# Reading the interface between a minibinder and DinB

The starting design is an 83-residue helical minibinder set against the bacterial damage-inducible protein DinB.

Target sequence: MGWCMTTTMSDRFRVWYDYERDCNAKTMTMLESVPRQRRAEPDYPRACAKFAHMVAARWMWLHRLGGIDDRPETRDWVPGDGTVDEIRPHVQRVEAAWSEYLSGVSDDQLARSLEWVGPDGTRRRWAIEELLVQVFGHAWYHRGQIATLVADLGGQAIDTDYIFWSRPEVVG

Starting binder: GKLTYREQKFKLIDALKAKARAAGMNGAQLLKMAREIQNDPKALKEFVKENVGELSDKQVRNLYEDALDILHFMVEFAGEFND

This is the structural model for those sequences.
């Protein structure tokens, strides 16, 4: 359930992404737990927008990595306010594409660098391994924000900490 | 009627990009200007008021923070300013 018996870095990211998919499901569940009468309050569309931003960012990074062919402009798939239903199709597409990319990734590929020209015209270089840590680890930051907003709105916050997914084995 | 939260964010993003283009800024200068506005409460409140309307101080900071997160990704990694 948690860590695979292998210790390869590519396997580690595949396991991490299984956790990230579980977290996406939990995030949609807790957003849907906010009482209907509270969803007109500004903090509800804000919470939904934070989740949509996470999904959009994952699509953008995967496109830069070469794992998906098309990339709509960010404006075109940042959803409108008000419901998880607007976000869900984007989650489904992005998760499928990331699963496909990670299924084929090797340790040799993770050790390679992604290069691009930054907004100031300088060349940037970043190991793909480091990029994956940022892409997946950054989500903890936003899920904490979403959980706080959900709780403040009278919903049921869900703790997405890793230990609750990869539960320690009970022995003896 | 009212602008949705999404519409408000993109109004701010569009206004920041337009301001940077008018000043001949590159993407790094745009992001620097946007962070400078974020860290100046008077400038931040006026910028948001000018582009989306009067909001509480909390709403101003939250809206701008969320818009800046999108703008940062658009400019830094997606290339959606220098295209």
């Amino acid at each position: 359930m948690g860590w695979c018996m292998t210790t390869t870095m590519s396997d580690r990211f595949r396991v991490w992404y299984d956790y990230e998919r579980d977290c996406n499901a939990k995030t949609m569940t807790m957003l849907e737990s906010v009482p209907r009468q509270r969803r007109a309050e500004p903090d509800y569309p804000r919470a939904c927008a934070k989740f949509a931003h996470m999904v959009a960012a994952r699509w953008m990074w995967l496109h830069r990595l070469g794992g998906i062919d098309d990339r709509p402009e960010t404006r075109d798939w940042v959803p409108g306010d008000g419901t998880v239903d607007e976000i869900r199709p984007h989650v489904q597409r992005v998760e499928a594409a990331w699963s496909e990319y990670l299924s084929g990734v090797s340790d040799d590929q993770l050790a390679r660098s992604l290069e691009w020209v930054g907004p100031d015209g300088t060349r940037r270089r970043w190991a793909i391994e480091e990029l994956l840590v940022q892409v997946f680890g950054h989500a903890w930051y936003h899920r904490g924000q979403i959980a706080t907003l959900v709780a403040d709105l009278g919903g049921q916050a869900i703790d997405t900490d890793y230990i609750f997914w990869s539960r320690p084995e009970v022995v003896g | 009627g009212k602008l949705t939260y999404r519409e408000q964010k993109f109004k701010l993003i569009d206004a920041l990009k337009a301001k940077a283009r008018a000043a001949g800024m590159n993407g790094a200068q745009l992001l620097k200007m946007a962070r400078e506005i974020q860290n100046d409460p008077k400038a931040l409140k006026e910028f948001v008021k000018e582009n989306v309307g009067e909001l509480s101080d909390k709403q101003v900071r939250n809206l701008y923070e969320d818009a800046l997160d999108i703008l940062h990704f658009m400019v830094e990694f997606a290339g959606e300013f220098n295209d």

The binder's helix 4 runs along the target, with acidic residues facing DinB's Arg46 and Lys50 and aromatic ones beside its Trp61. Helix 1 lies against the target's stretch from Arg75 to Asp81, and the start of helix 2 meets a target loop at Pro119.

All structures and binding effects here, however plausible, are computed predictions rather than measurements. Each design is compared with the reference, the best design so far, which is initially the starting one.

## Helix 4 and the target's arginines

Q: Which direction does the affinity for DinB move with E76Y?

A: Downward, in the prediction. The binder's Glu76, on helix 4, rests against the target's Pro119 and forms a salt bridge with its Arg124. Tyrosine keeps the proline contact but has no charge to offer the arginine, which probably explains the loss.

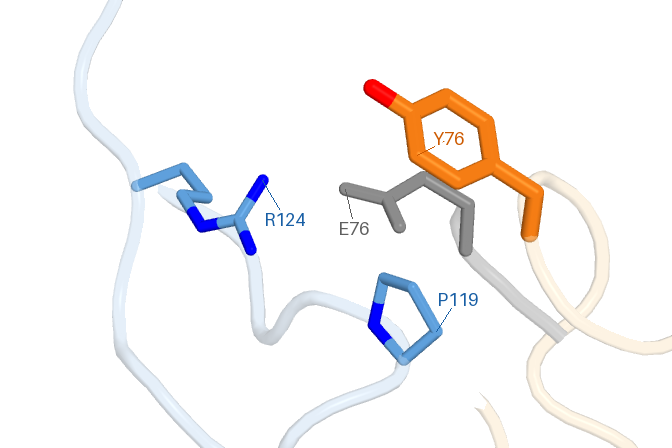
E76Y beside the target's Pro119 and Arg124, with the old side chain gray, the new one orange and target residues blue. Here and below, any dashes link polar atoms that lie close in one sampled model; the text counts only contacts that most of the models share.

Q: Would the D14E+F77Y variant outcompete the reference?

A: No, it is predicted to lose. On helix 1, the longer Glu14 drops the salt bridge that Asp14 makes with the target's Arg75. On helix 4, Tyr77 keeps phenylalanine's contacts with the target's Trp61, Trp116 and Arg64. The missing bridge is the likelier culprit, though neither edit is tested alone.

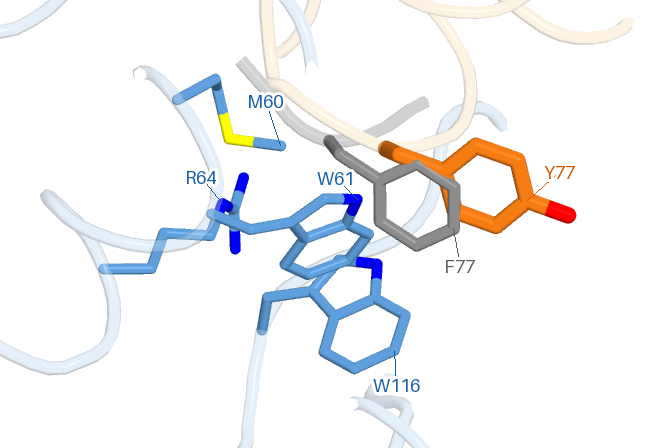
F77Y among the target's Met60, Trp61, Arg64 and Trp116.

Q: Does E65L+V75F improve complementarity at the interface?

A: No, modelled binding worsens. Both edits are on helix 4. Leu65 gives up glutamate's salt bridge and only grazes the target's Arg46, while Phe75 brushes the target's Pro119 as lightly as valine does. The added hydrophobic bulk seems to buy too little to replace a charge pair.

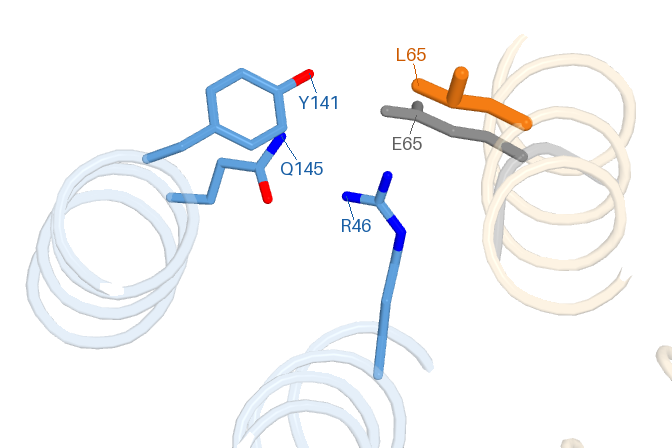
E65L with the target's Arg46, Tyr141 and Gln145.

Q: Which way does affinity move with D14N+D66K?

A: Sharply downward by prediction, and the binder can no longer be placed reliably on the target. In the reference, its Asp14 pairs with DinB's Arg75, and its Asp66, on helix 4, with Arg46 and Lys50. Neutralizing one acid and reversing the other plausibly removes attraction and adds repulsion, but the blame cannot be divided.

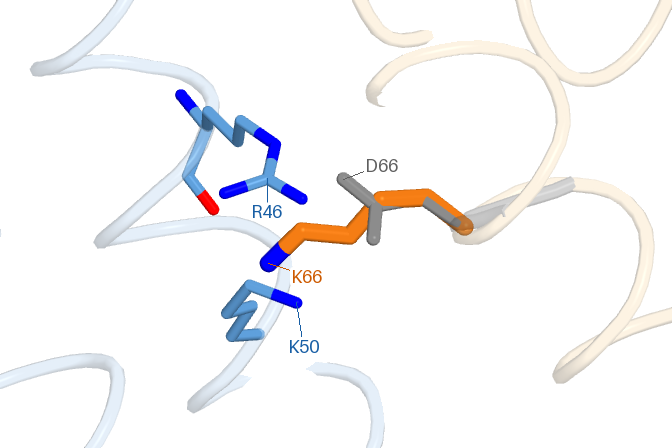
D66K near the target's Arg46 and Lys50, with the variant laid onto the reference's pose.

## Helix 2 and the length of helix 4

Q: Would K32E outcompete the reference for the target?

A: Plausibly not; the two are predicted to be evenly matched, so the reference stays. Neither lysine nor glutamate at this helix 2 position keeps up any contact with DinB, which is presumably why a charge reversal matters so little.

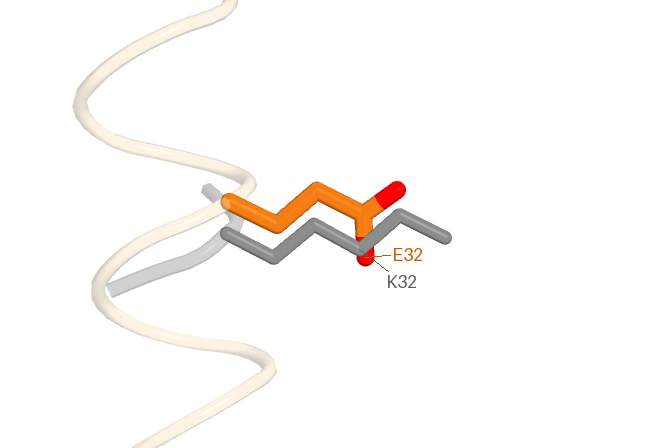
K32E, with no target residue close enough to be drawn.

Q: Does D66N make for a better fit with DinB?

A: No, computed binding is about unchanged, and the edit is not kept. The binder's Asn66 loses the salt bridges to the target's Arg46 and Lys50 and settles against its Ala49. New contacts may compensate: the binder's Gln59 reaches DinB's Pro42, and its Asn62 hydrogen-bonds to DinB's Asp43. A negative charge at 66 therefore looks dispensable.

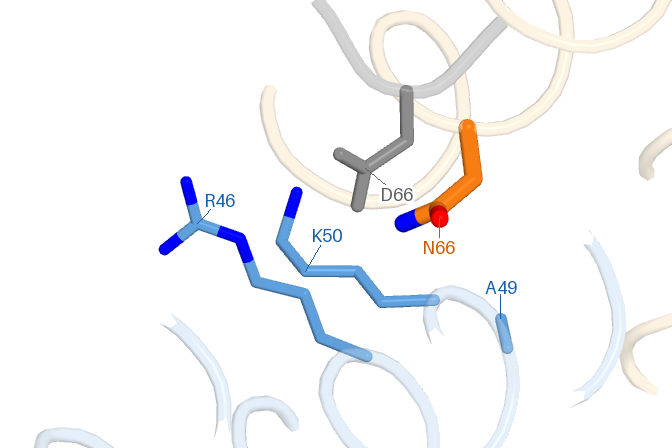
D66N with the target's Arg46, Ala49 and Lys50.

Q: Where does G79Y take the affinity?

A: Downward, according to the model. The binder's Gly79, in the loop after helix 4, just skims the target's Arg64, and tyrosine merely skims its Val117 and Gly118 instead. Meanwhile the binder's Phe73 and Phe77 lose contact with DinB's Trp61 and Trp116, respectively. Glycine's flexibility may help the end of the helix sit properly.

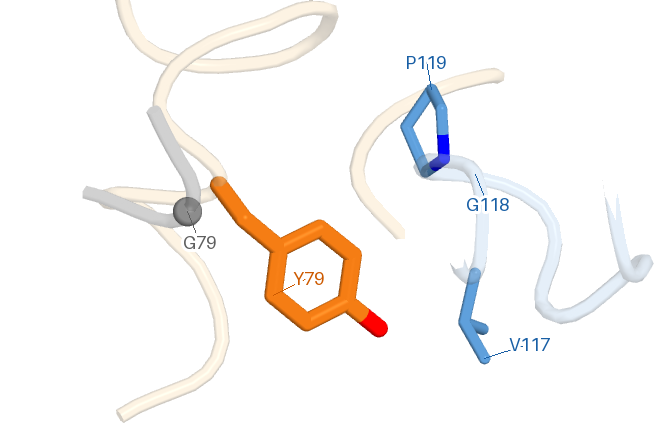
G79Y near the target's Val117, Gly118 and Pro119.

Q: Would the D69N variant outcompete the reference?

A: No, it is expected to lose. The binder's Asp69, midway along helix 4, lies at the edge of contact with the target's His53 and His142, and asparagine brushes only His53. An acid may suit these histidines, but such faint contacts do not really explain the result.

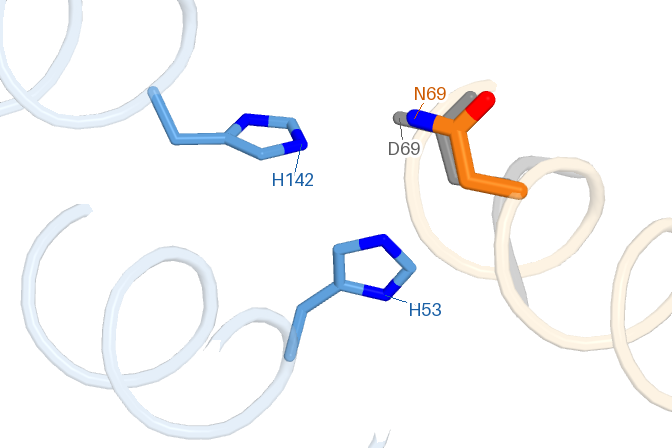
D69N with the target's His53 and His142.

## The flanks, from the target's Pro119 to its Asp43 and Arg75

Q: Does G27V improve complementarity with the target?

A: No, predicted binding worsens. At the start of helix 2, the binder's Gly27 and Ala28 hydrogen-bond to the target's Pro119, backbone to backbone. Valine touches the proline, but those bonds vanish and Ala28 comes away from the loop. A side chain here probably holds the backbones apart.

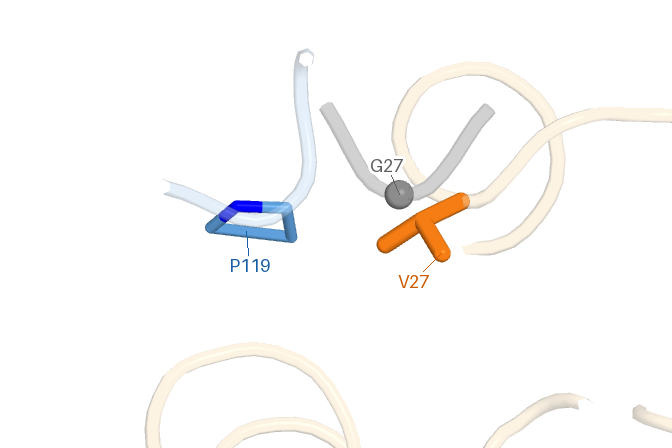
G27V against the target's Pro119.

Q: In which direction does K58M shift the affinity?

A: The predicted shift is downward. The binder's Lys58, early in helix 4, forms a salt bridge with the target's Asp43. Methionine is similarly long but uncharged and finds no lasting partner, suggesting that the positive charge is what counts.

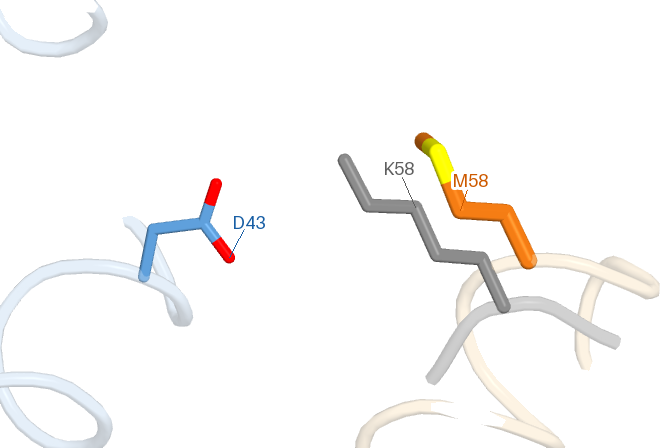
K58M beside the target's Asp43.

Q: Would F10T+D69N beat the reference in a contest for DinB?

A: No, the model has it losing. The binder's Phe10, on helix 1, lies against the target's Arg75 and Val78. The smaller threonine scarcely reaches Val78, and the binder's neighbouring Asp14 loses its bridge to Arg75. Asn69 again only grazes DinB's His53. Since D69N is unfavorable alone, threonine's share is uncertain.

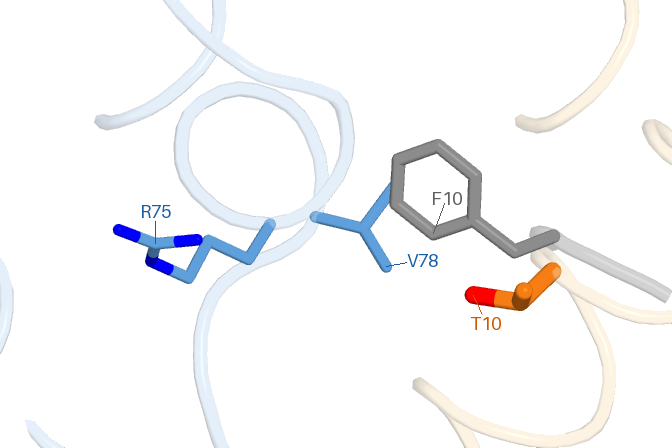
F10T with the target's Arg75 and Val78.

Q: Does F10A improve the fit at the interface?

A: No, computed binding worsens. Alanine reaches neither Arg75 nor Val78 on the target, and the binder's Arg6 loses its hydrogen bond to the Arg75 backbone. This edit isolates position 10 and suggests that the large ring helps seat helix 1.

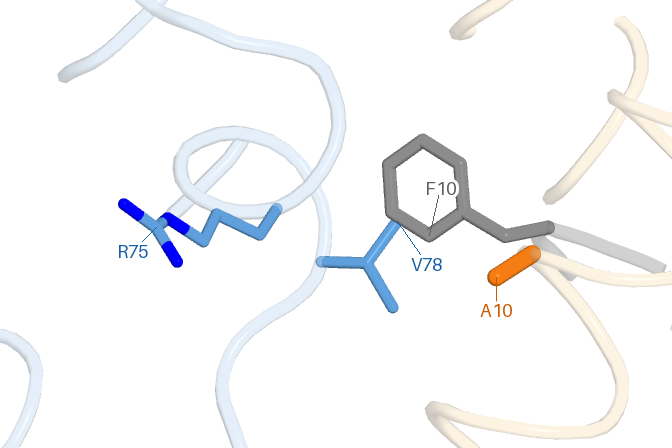
F10A with the target's Arg75 and Val78.

Q: Which way does the affinity go with N26L+G27F?

A: Downward, as modelled. In the binder's loop before helix 2, Leu26 loses asparagine's light touch on the target's Pro119 and Asp120. Phe27 leans on Asp120, but the backbone bonds from binder positions 27 and 28 to Pro119 disappear. This echoes G27V, although the leucine may contribute too.

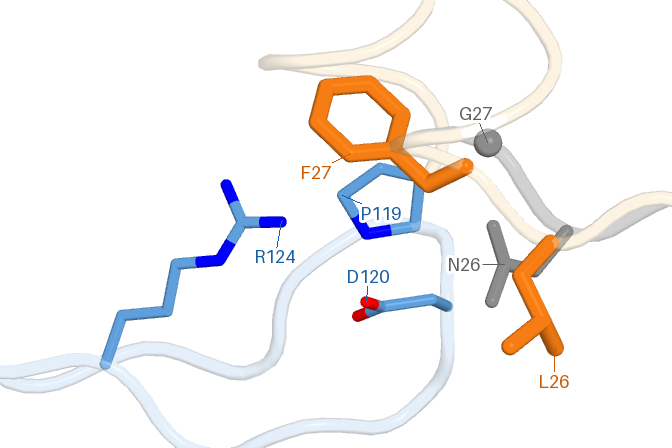
N26L+G27F near the target's Pro119, Asp120 and Arg124, with the old binder laid onto the new pose.

## Around the target's Arg46, His53 and surface loops

Q: Would the Q59E+N62D variant outcompete the reference?

A: Yes, it is predicted to win, and it becomes the reference. On helix 4, Asp62 turns asparagine's hydrogen bond with the target's Arg46 into a salt bridge, despite lying near the like-charged target Asp43. Glu59 rests against DinB's Pro42, which glutamine hardly reaches. The new charge pair is an appealing explanation, but the edits share the credit.

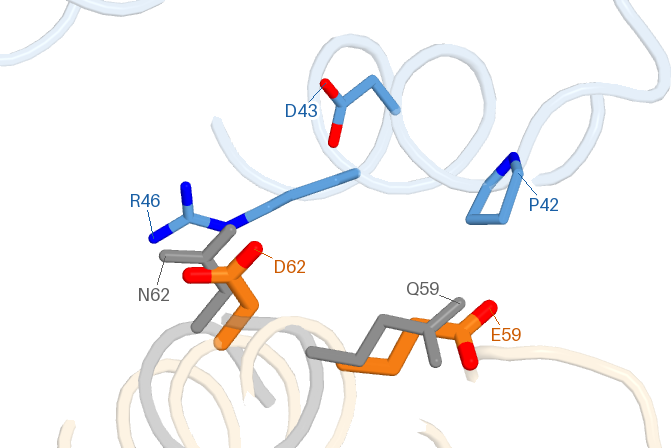
Q59E+N62D with the target's Pro42, Asp43 and Arg46.

Q: Does E65D+F77Y improve complementarity with DinB?

A: No, modelled binding worsens. The binder's Asp65 keeps the negative charge but loses the bridge to the target's Arg46, probably because it is too short. Tyr77 retains DinB's Trp61 and the backbone bond to its Arg64, but loses its Met60 and Trp116. Either edit could be responsible.

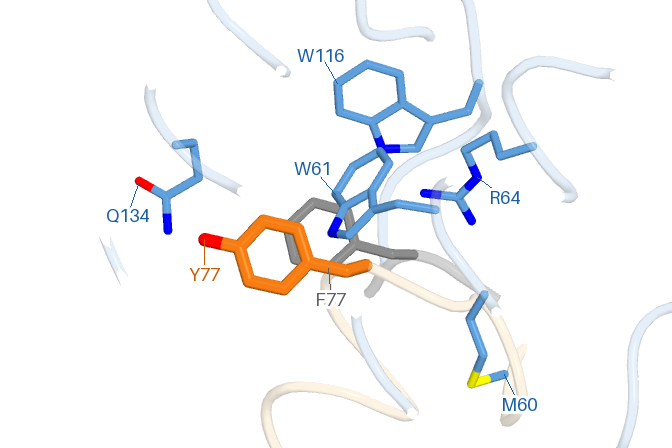
F77Y with the target's Met60, Trp61, Arg64, Trp116 and Gln134.

Q: Which direction does the affinity move with I70E?

A: Upward by prediction, and this design becomes the reference, carrying Q59E+N62D along. In the previous reference, the binder's Ile70, on helix 4, touches the target's Val78. Glutamate instead lies against the target's His53 and hydrogen-bonds to it. Giving the histidine a polar partner apparently outweighs some lost helix 1 contacts with DinB's Val78 and Asp81.

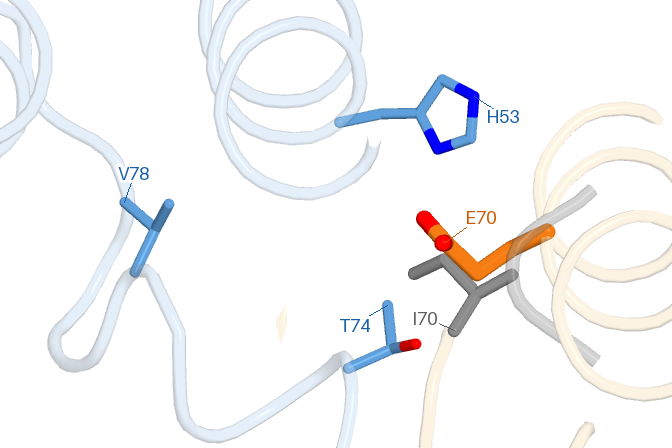
I70E among the target's His53, Thr74 and Val78.

Q: Would D62Q+A78Q outcompete the reference?

A: No, it is expected to lose. The binder's Gln62 still touches the target's Arg46 but cannot form a salt bridge. At the end of helix 4, Gln78 keeps alanine's contacts with DinB's Met60 and Arg71 and adds hydrogen bonds to its Arg64 and Thr74. More contacts need not mean a better design; the lost charge may matter more, though neither edit is isolated.

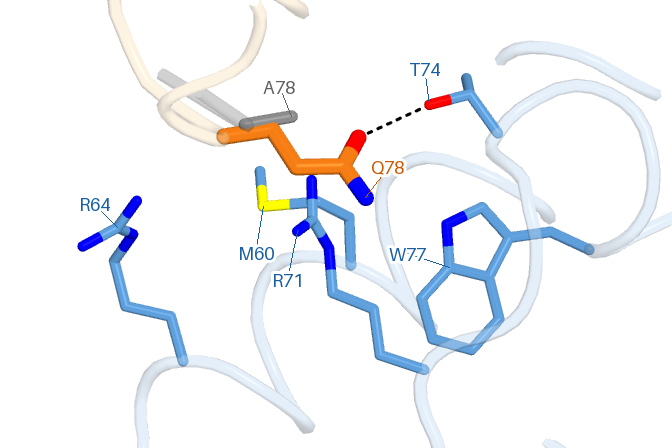
A78Q with the target's Met60, Arg64, Arg71, Thr74 and Trp77.

Q: Does D14Q+N26Y give a more complementary interface?

A: No, predicted binding is much worse. The binder's Gln14 loses the bridge to the target's Arg75, and its Phe10 also leaves that arginine. Tyr26 finds no stable partner, and the binder's Gly27 loses its backbone bond to DinB's Pro119. Loosening both flanks at once may explain the size of the drop.

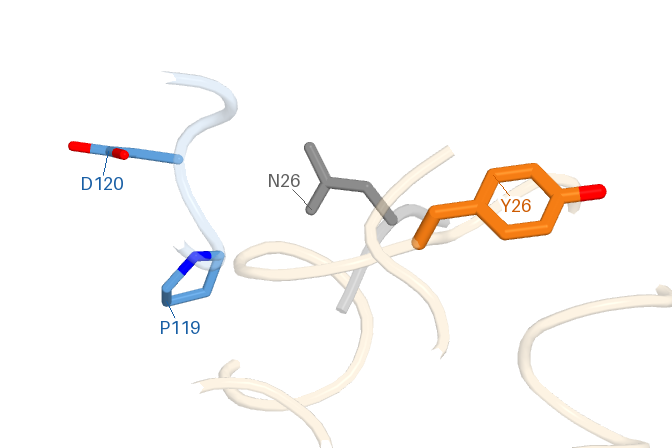
N26Y near the target's Pro119 and Asp120.

## The whole interface

The best design overall carries Q59E+N62D+I70E, all on helix 4. It is predicted to bind far better than the start, and its interface is modelled with confidence.

Final binder: GKLTYREQKFKLIDALKAKARAAGMNGAQLLKMAREIQNDPKALKEFVKENVGELSDKEVRDLYEDALDELHFMVEFAGEFND

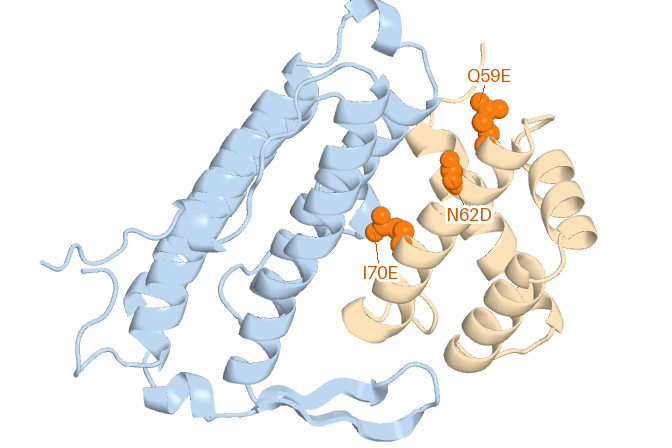
The final complex, with the target pale blue, the binder pale orange and the side chains that differ from the start as orange spheres.

## What DinB wants from a binder

The predictions favor a helix 4 rich in well-placed acids. Binder Asp62 and Glu65 pair with the target's Arg46, Glu70 with its His53 and Glu76 with its Arg124, while Glu59 rests on its Pro42. The evidence is most direct at binder positions 70 and 76, and at 69, where aspartate beats asparagine for unclear reasons. Position 66 tolerates asparagine, while position 58 prefers lysine, facing DinB's Asp43.

The binder's Phe73 and Phe77 supply the hydrophobic contact around the target's Met60 and Trp61, although neither is edited alone. On the flanks, the models favor a large ring at binder position 10 and aspartate at 14, both against DinB's Arg75. Every design replacing Asp14 fares worse, though always alongside another edit.

The predictions argue against adding side chains at the binder's Gly27 or Gly79, shrinking its Phe10, trading its salt bridges for hydrophobic bulk, or pointing a positive charge at the target's Arg46 and Lys50.